Client: The target is RlpA, an endolytic peptidoglycan transglycosylase from Pseudomonadota. Its site mixes aromatic rings, charged side chains and glycine-rich loops with exposed backbone. How does a 92-residue minibinder cover the greasy parts while satisfying the polar ones?

Target sequence: MISGARLALFALAAAACVTASGVEARSAVRAQAGVASWYGPGFHGRTTANGERFNTHALTAAHRTLPFGTKVRVTNNSNGRSVVVRINDRGPYAGGRVIDLSNASARSIGLSGLAKVSLARM

Starting binder: MSKEKEKELEKVFEEMEKDIEEEAKKYKNPKSYNVLIRIKDSKGGYGAQTFAAKAVSKKSIERHVEKYKKKILEILGPDSEIEVFITPIENQ

Structure prediction before any mutation:
């Protein structure tokens, strides 16, 4: 039983093995943790830092440094729910904050205020 | 935006959020707001800062943003601009 779970982790780590056992593996295994916030409704239709229109219903987020287009799994640490978002904006800049989520992304993981999250780059 | 500018901006936003919430502690029933500050620097680079904060009022938040506006624009450069979006959070 435990051996099967370890083998499943090795199969998952083939995706994360690009990230966990090679040079690229460091990026995928290095989870960033911190506080998440979310965009209010008034920003819909405005332009993000990558030049696209913000769509409050799309699964997107702001990150300080990840390249635009990067897919990130965001896990709400209080309930274990996760969502995959695409980075299309810059920020946040306040300390302890690691990501600002679209409203749709925040709702999908039950985020209603500030919450601690873990990020994994895909 | 340079790493140094990012650190300066982070300090300014942290101070502003703290001031907003400290003022709100003086009131019996402060309300929660989602605040989005859109920034654009002189090179077309920009981003957003969002936070949820308890505050006295929407006007209190606007006043604090205005208080810090000069510092933010000095960090971002001479042709930079700021937009602020403030929405009450229900269900608190």
């Amino acid at each position: 039983m435990i051996s099967g779970a370890r083998l499943a982790l090795f199969a998952l780590a083939a995706a994360a093995c690009v990230t966990a056992s090679g040079v690229e593996a460091r990026s995928a295994v290095r989870a960033q943790a911190g506080v998440a916030s979310w965009y209010g409704p008034g920003f819909h239709g405005r332009t993000t830092a990558n030049g696209e229109r913000f769509n409050t219903h799309a699964l997107t987020a702001a990150h300080r440094t990840l390249p635009f287009g990067t897919k990130v799994r965001v896990t709400n640490n209080s309930n274990g729910r996760s969502v995959v978002v695409r980075i299309n904006d810059r920020g946040p800049y306040a300390g302890g904050r690691v990501i600002d989520l679209s409203n749709a992304s925040a709702r999908s993981i039950g985020l209603s205020g500030l919450a601690k999250v873990s990020l994994a780059r895909m | 935006m340079s790493k140094e500018k990012e650190k300066e901006l982070e300090k300014v936003f942290e101070e502003m959020e703290k001031d907003i919430e400290e003022e709100a502690k003086k009131y019996k029933n402060p309300k929660s707001y989602n605040v989005l500050i859109r920034i654009k620097d002189s090179k077309g680079g920009y981003g957003a800062q969002t936070f949820a904060a308890k505050a006295v009022s929407k006007k209190s938040i606007e006043r604090h943003v205005e208080k810090y506006k000069k510092k933010i624009l000095e960090i971002l450069g001479p042709d930079s601009e700021i937009e602020v979006f403030i929405t009450p959070i229900e269900n608190q």

Consultant: The changes in binding discussed here, like the structures, come from computation and not from measurement. At the start, the binder's first helix gathers around the target's Y93, A94 and G95. Its three strands meet the target's stretch from S37 to A49, and the second also hydrogen-bonds to target R90 and D100.

Client: The first trial is F to M at position 85, in the binder's third strand. What happens?

Consultant: Predicted affinity is lower. The ring lies against target G42, F43 and R46, and with methionine the model cannot place the binder reliably. A flexible chain may be a poor substitute for a flat face. The starting design stays.

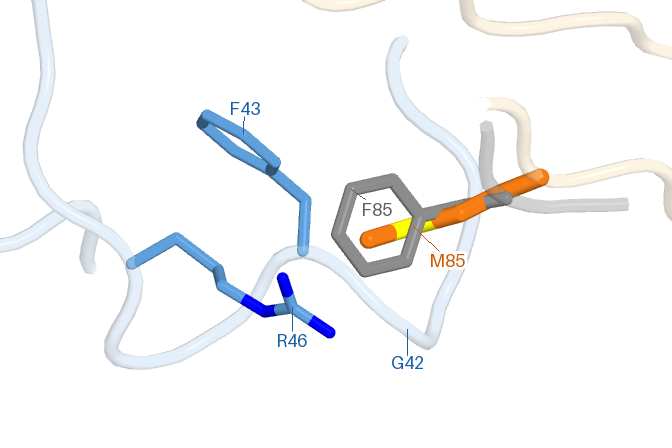
F to M at position 85 beside target G42, F43 and R46, with the old side chain gray, the new one orange and target residues blue. Dashes in these pictures mark polar contacts in a single prediction; the text follows the consensus of the predictions, so the two can differ.

Client: What about L to F at position 36, in the first strand?

Consultant: This is predicted to weaken binding and is dropped. Leucine touches target Y39 and F43, whereas phenylalanine yields no dependable complex. The larger ring may not fit beside them.

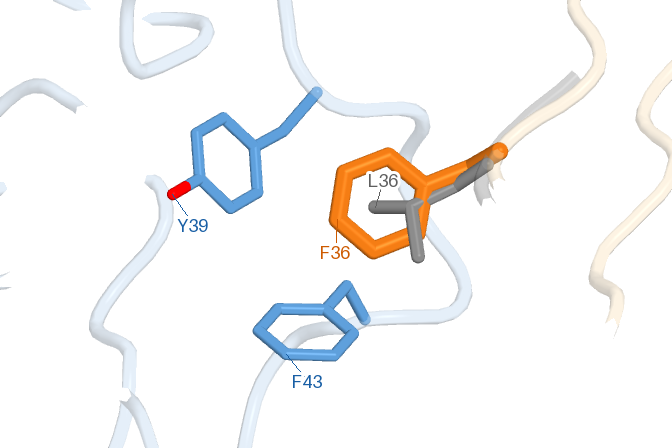
L to F at position 36, with target Y39 and F43.

Client: And E to D at position 10, in the first helix?

Consultant: The binder is much less likely to bind, by the model. Glutamate forms a salt bridge with target R64, lies along Y93 to G95 and hydrogen-bonds to the G95 backbone. Aspartate leaves the binder's placement uncertain. The charge is the same, so reach may be the problem. Glutamate stays.

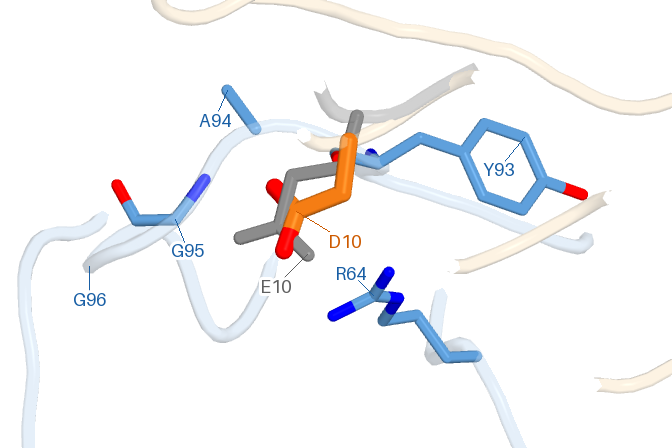
E to D at position 10, with target R64 and Y93 to G96.

Client: How does L to T at position 36 fare?

Consultant: Predicted affinity is much higher, making this the best design so far. Threonine gives up leucine's contact with target Y39, still touches F43, and adds a hydrogen bond to the G40 backbone. Binder T50 now reaches Y39, though binder Q49 stops resting against A94. A small side chain with both a methyl and a hydroxyl seems to suit a spot where a ring adjoins exposed backbone.

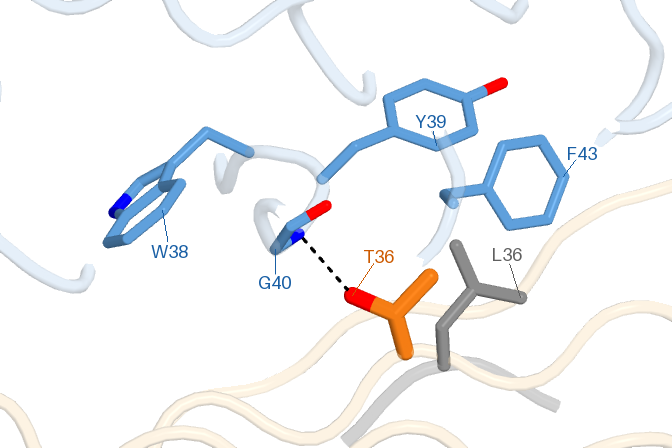
L to T at position 36, with target W38, Y39, G40 and F43.

Client: With T36 in place, what of Y to S at position 46, E to D at position 83 and F to M at position 85 together?

Consultant: The trio is predicted to weaken binding greatly, so it is discarded. In the second strand, serine only grazes target T48 and A49, which tyrosine covers. Binder D83 keeps the salt bridge to target R46, but methionine loses the ring's contact with that arginine. The methionine is a suspect from its earlier trial, though the blame cannot be divided here.

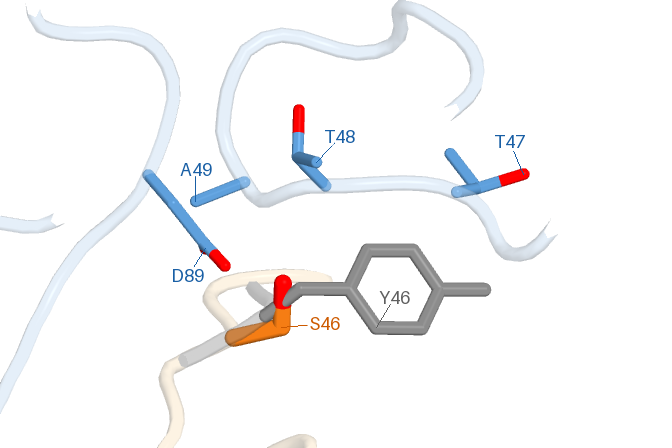
Y to S at position 46, with target T47, T48, A49 and D89.

Client: What does F to S at position 85 do by itself?

Consultant: It sharply lowers predicted affinity. Of the ring's three target partners, serine keeps only F43. Binder N34 also loses its hydrogen bond to target G40, and binder Y46 leaves T48 and A49. The ring, which stays, may help seat the whole sheet.

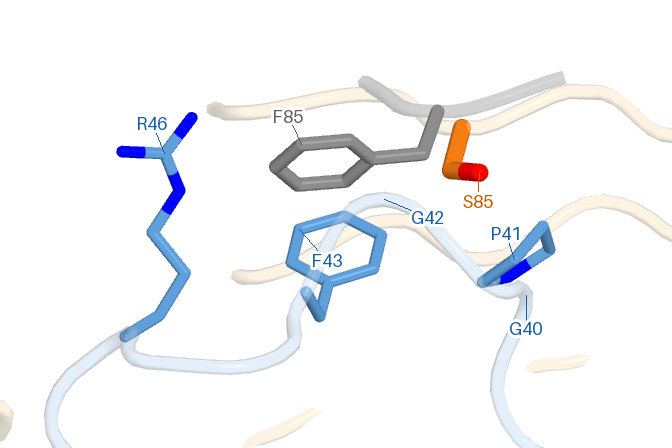
F to S at position 85, with target G40 to F43 and R46.

Client: Next is T to K at position 50, in the second strand.

Consultant: By the model, binding becomes far less likely. Threonine hydrogen-bonds to target S37 and D100 and nestles against W38 and Y39. With lysine, no convincing arrangement emerges. Although D100 offers an opposite charge, the space probably calls for a short polar group. Threonine is retained.

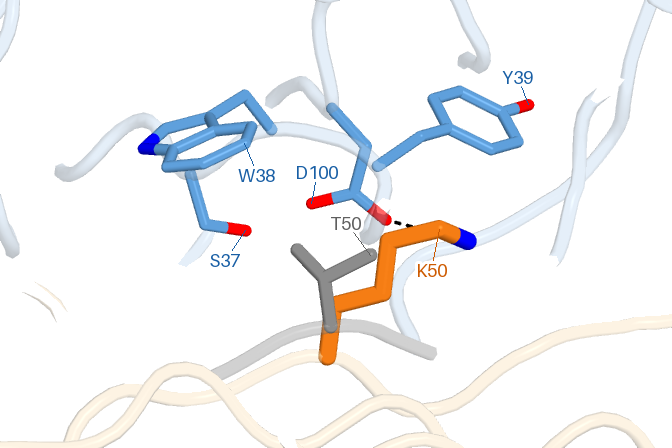
T to K at position 50, with target S37, W38, Y39 and D100.

Client: And L to G at position 9, in the first helix?

Consultant: Predicted affinity falls steeply, so leucine remains. It presses on target Y93, which glycine scarcely reaches, and binder M1 and E6 lose that ring too. Glycine probably both opens the cradle around Y93 and loosens the helix.

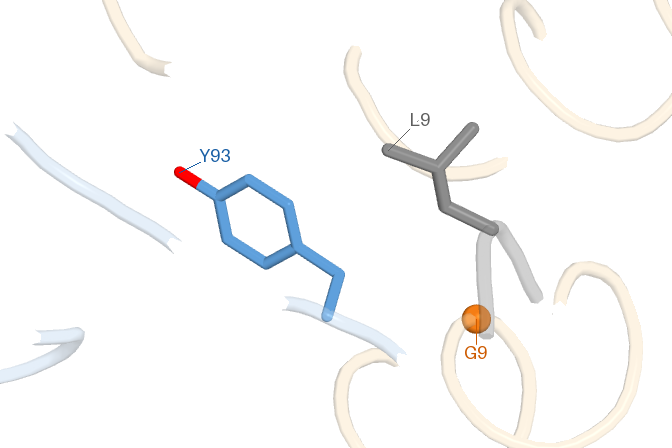
L to G at position 9, with target Y93.

Client: Suppose we combine E to V at position 10, N to S at position 34 and A to S at position 48?

Consultant: That design is much less likely to bind, by the model, and is set aside. In the best design so far, E10 hydrogen-bonds to the target's G95 backbone, N34 to the W38 and G40 backbone, and A48 touches target Y39 while pairing with R90. The variant has no trustworthy placement, so its contacts cannot single out a cause.

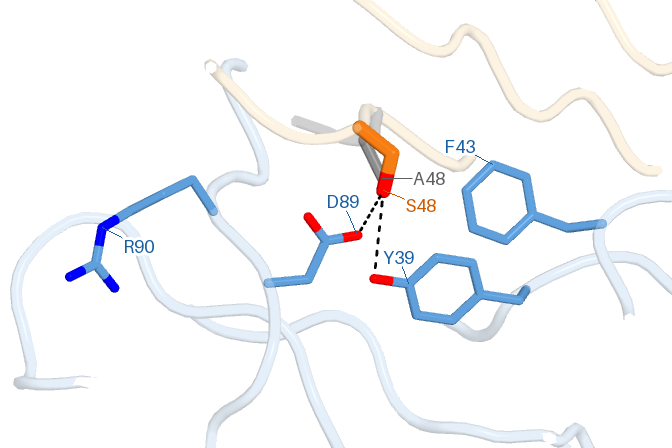
A to S at position 48, with target Y39, F43, D89 and R90.

Client: What about E to R at position 14, further along the helix?

Consultant: The substitution is predicted to weaken binding and is not kept. Glutamate hydrogen-bonds to the target's G95 backbone, while arginine finds no lasting partner. A positive charge may also be unwelcome near a loop that carries target R97.

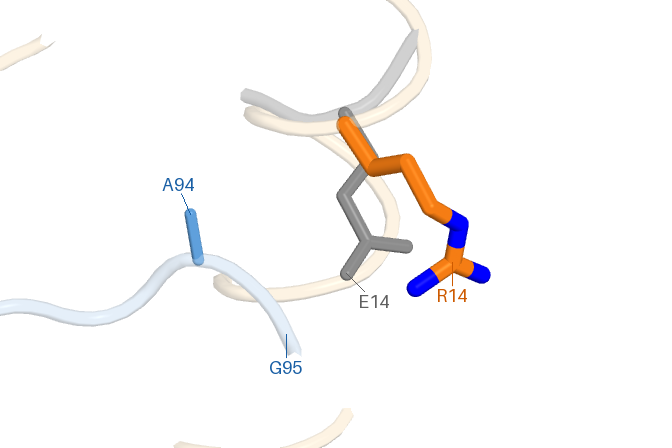
E to R at position 14, with target A94 and G95.

Client: How about F to L at position 85?

Consultant: Predicted affinity is far lower, and phenylalanine stays. Leucine covers target G42 and F43 but misses R46, and binder T50 loses touch with Y39. With methionine and serine also faring poorly, I infer that a broad ring reaching the arginine matters more than greasiness alone.

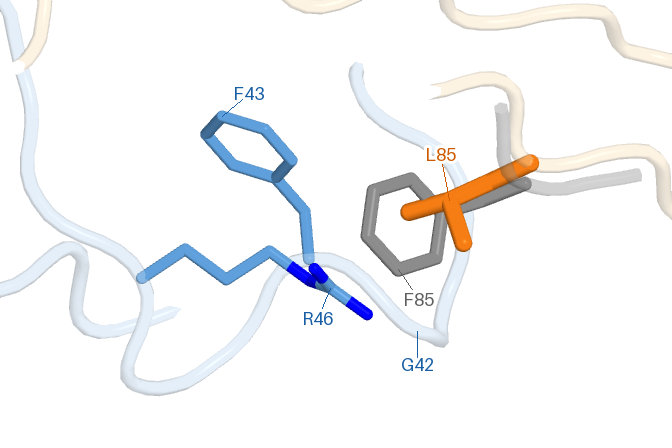
F to L at position 85, with target G42, F43 and R46.

Client: And Y to R at the binder's position 46?

Consultant: This is predicted to strengthen binding and becomes the best design so far. Arginine keeps tyrosine's contacts with target T48 and A49 and adds T47. A long chain with a polar tip may lie well along these small residues; no salt bridge appears.

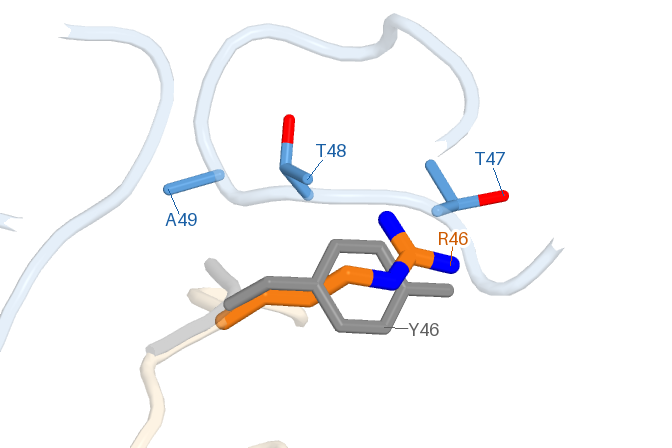
Y to R at position 46, with target T47, T48 and A49.

Client: Building on that, what does R to F at position 38 do in the first strand?

Consultant: It makes binding much less likely, by the model, so arginine stays. Both side chains touch target F43, and the one loss is elsewhere, a salt bridge from binder E6 to target R64. The contacts do not readily explain so large a drop.

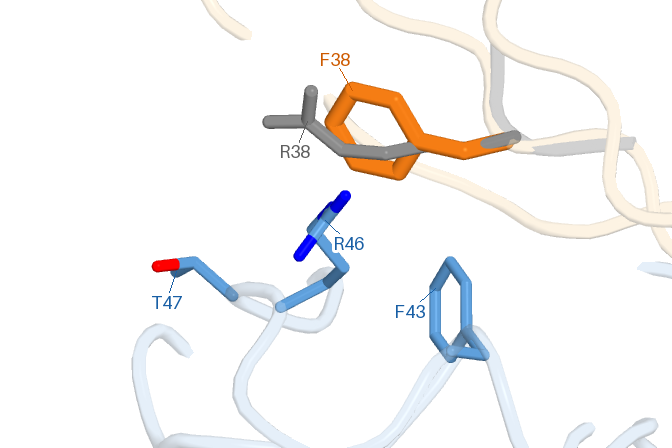
R to F at position 38, with target F43, R46 and T47.

Client: Now take E to D at position 14, A to I at position 48 and A to P at position 52.

Consultant: Predicted affinity is higher, and all three enter the best design so far. Aspartate keeps the hydrogen bond to target G95, though it no longer touches A94. Isoleucine preserves the backbone pairing with target R90 and extends from Y39 to F43. Proline, in the second strand, rests on target G113 and L114, where alanine only brushes L114 and S37. Added nonpolar contact is a plausible reason, but no single substitution can take the credit.

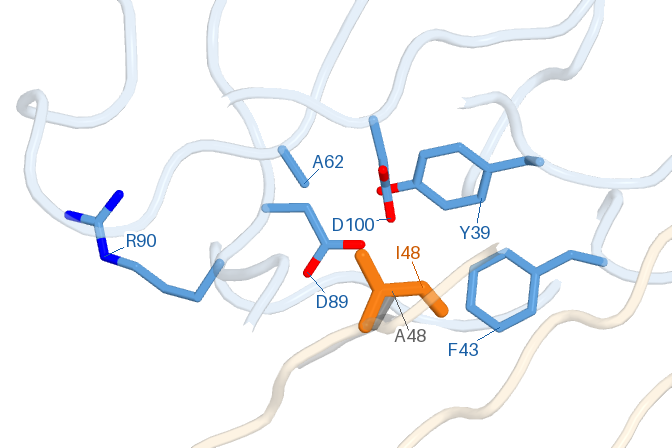
A to I at position 48, with target Y39, F43, A62, D89, R90 and D100.

Client: What follows from R to K at the binder's position 46?

Consultant: Predicted affinity is essentially unchanged, and arginine is kept. Lysine touches only target A49, giving up T47 and T48. Those contacts therefore seem dispensable, and the long, positively charged chain common to both may matter more.

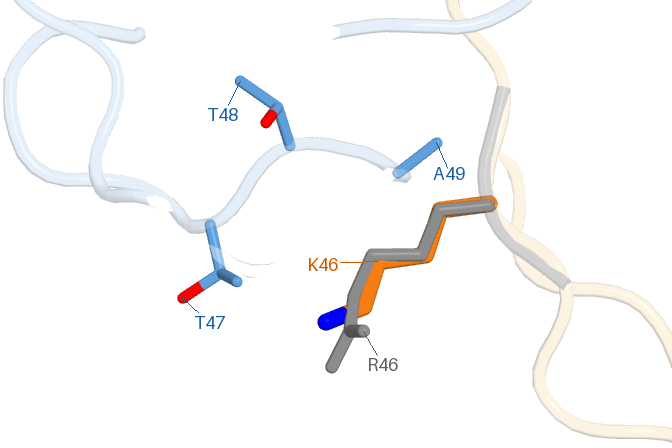
R to K at position 46, with target T47, T48 and A49.

Client: What about D to A at position 14, I to N at position 48 and I to M at position 89?

Consultant: Together they are predicted to weaken binding severely, and none is adopted. Alanine loses the hydrogen bond to target G95. Asparagine gains one to target D100 but abandons F43. Methionine, in a binder loop, only skims target W38, which isoleucine leans on. Binder E10 and R38 gain salt bridges, evidently without compensating. Thinner cover on the target's rings may be responsible, though the effects are entangled.

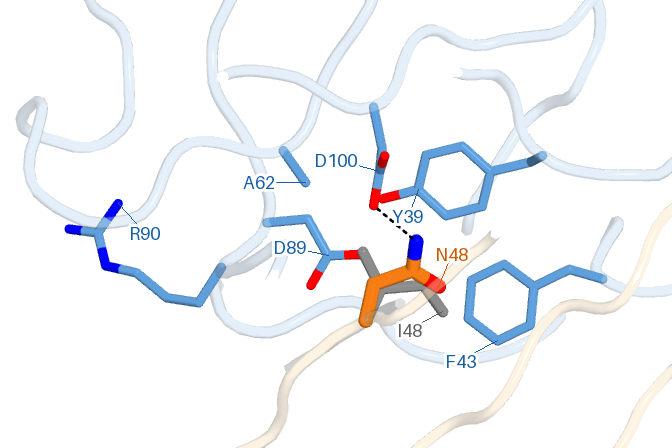
I to N at position 48, with target Y39, F43, A62, D89, R90 and D100.

Client: And D to W at position 14, R to Q at position 38 and F to Y at position 51?

Consultant: The model finds binding about as likely as before, so the best design so far stands. Tryptophan makes no persistent contact, forfeiting the bond to target G95. Glutamine still touches target F43 and adds a hydrogen bond to the T47 backbone. Tyrosine, like phenylalanine in that second-strand position, hardly meets target S37 and R97. Each may be tolerated, or a gain may mask a loss.

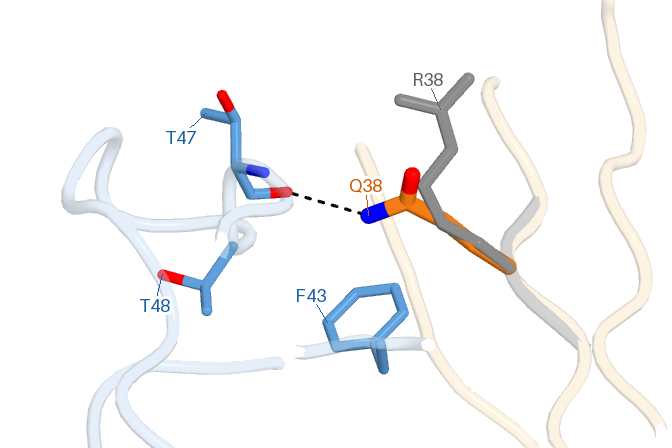
R to Q at position 38, with target F43, T47 and T48.

Client: Which design comes out best overall?

Consultant: The one carrying E to D at position 14, L to T at position 36, Y to R at position 46, A to I at position 48 and A to P at position 52. Its predicted affinity is much higher than the starting design's, and its interface is modelled with confidence.

Final binder: MSKEKEKELEKVFDEMEKDIEEEAKKYKNPKSYNVTIRIKDSKGGRGIQTFPAKAVSKKSIERHVEKYKKKILEILGPDSEIEVFITPIENQ

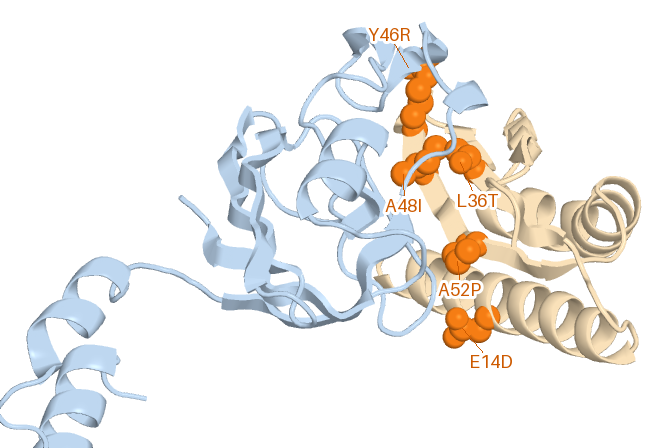
The whole final complex, with the target pale blue, the binder pale orange and side chains that differ from the start as orange spheres.

Client: So what does this target want from a binder?

Consultant: The predictions favor covering its aromatic rings while hydrogen-bonding to the backbone beside them. On the binder's helix, that means leucine at 9 against target Y93 and full-length glutamate at 10 along the same loop. In the sheet, they favor small, polar threonines at 36, for target G40 and F43, and at 50, for target S37 and D100. Position 85 does best with phenylalanine across target G42, F43 and R46, and binder position 46 with arginine or lysine. Nonpolar isoleucine at 48 and proline at 52 look useful, though they are supported only as a group with aspartate at 14.

The predictions argue against phenylalanine at 36 or 38, glycine at 9, a shortened acid at 10, arginine at 14, lysine at 50, and replacing the ring at 85 with an aliphatic or small side chain.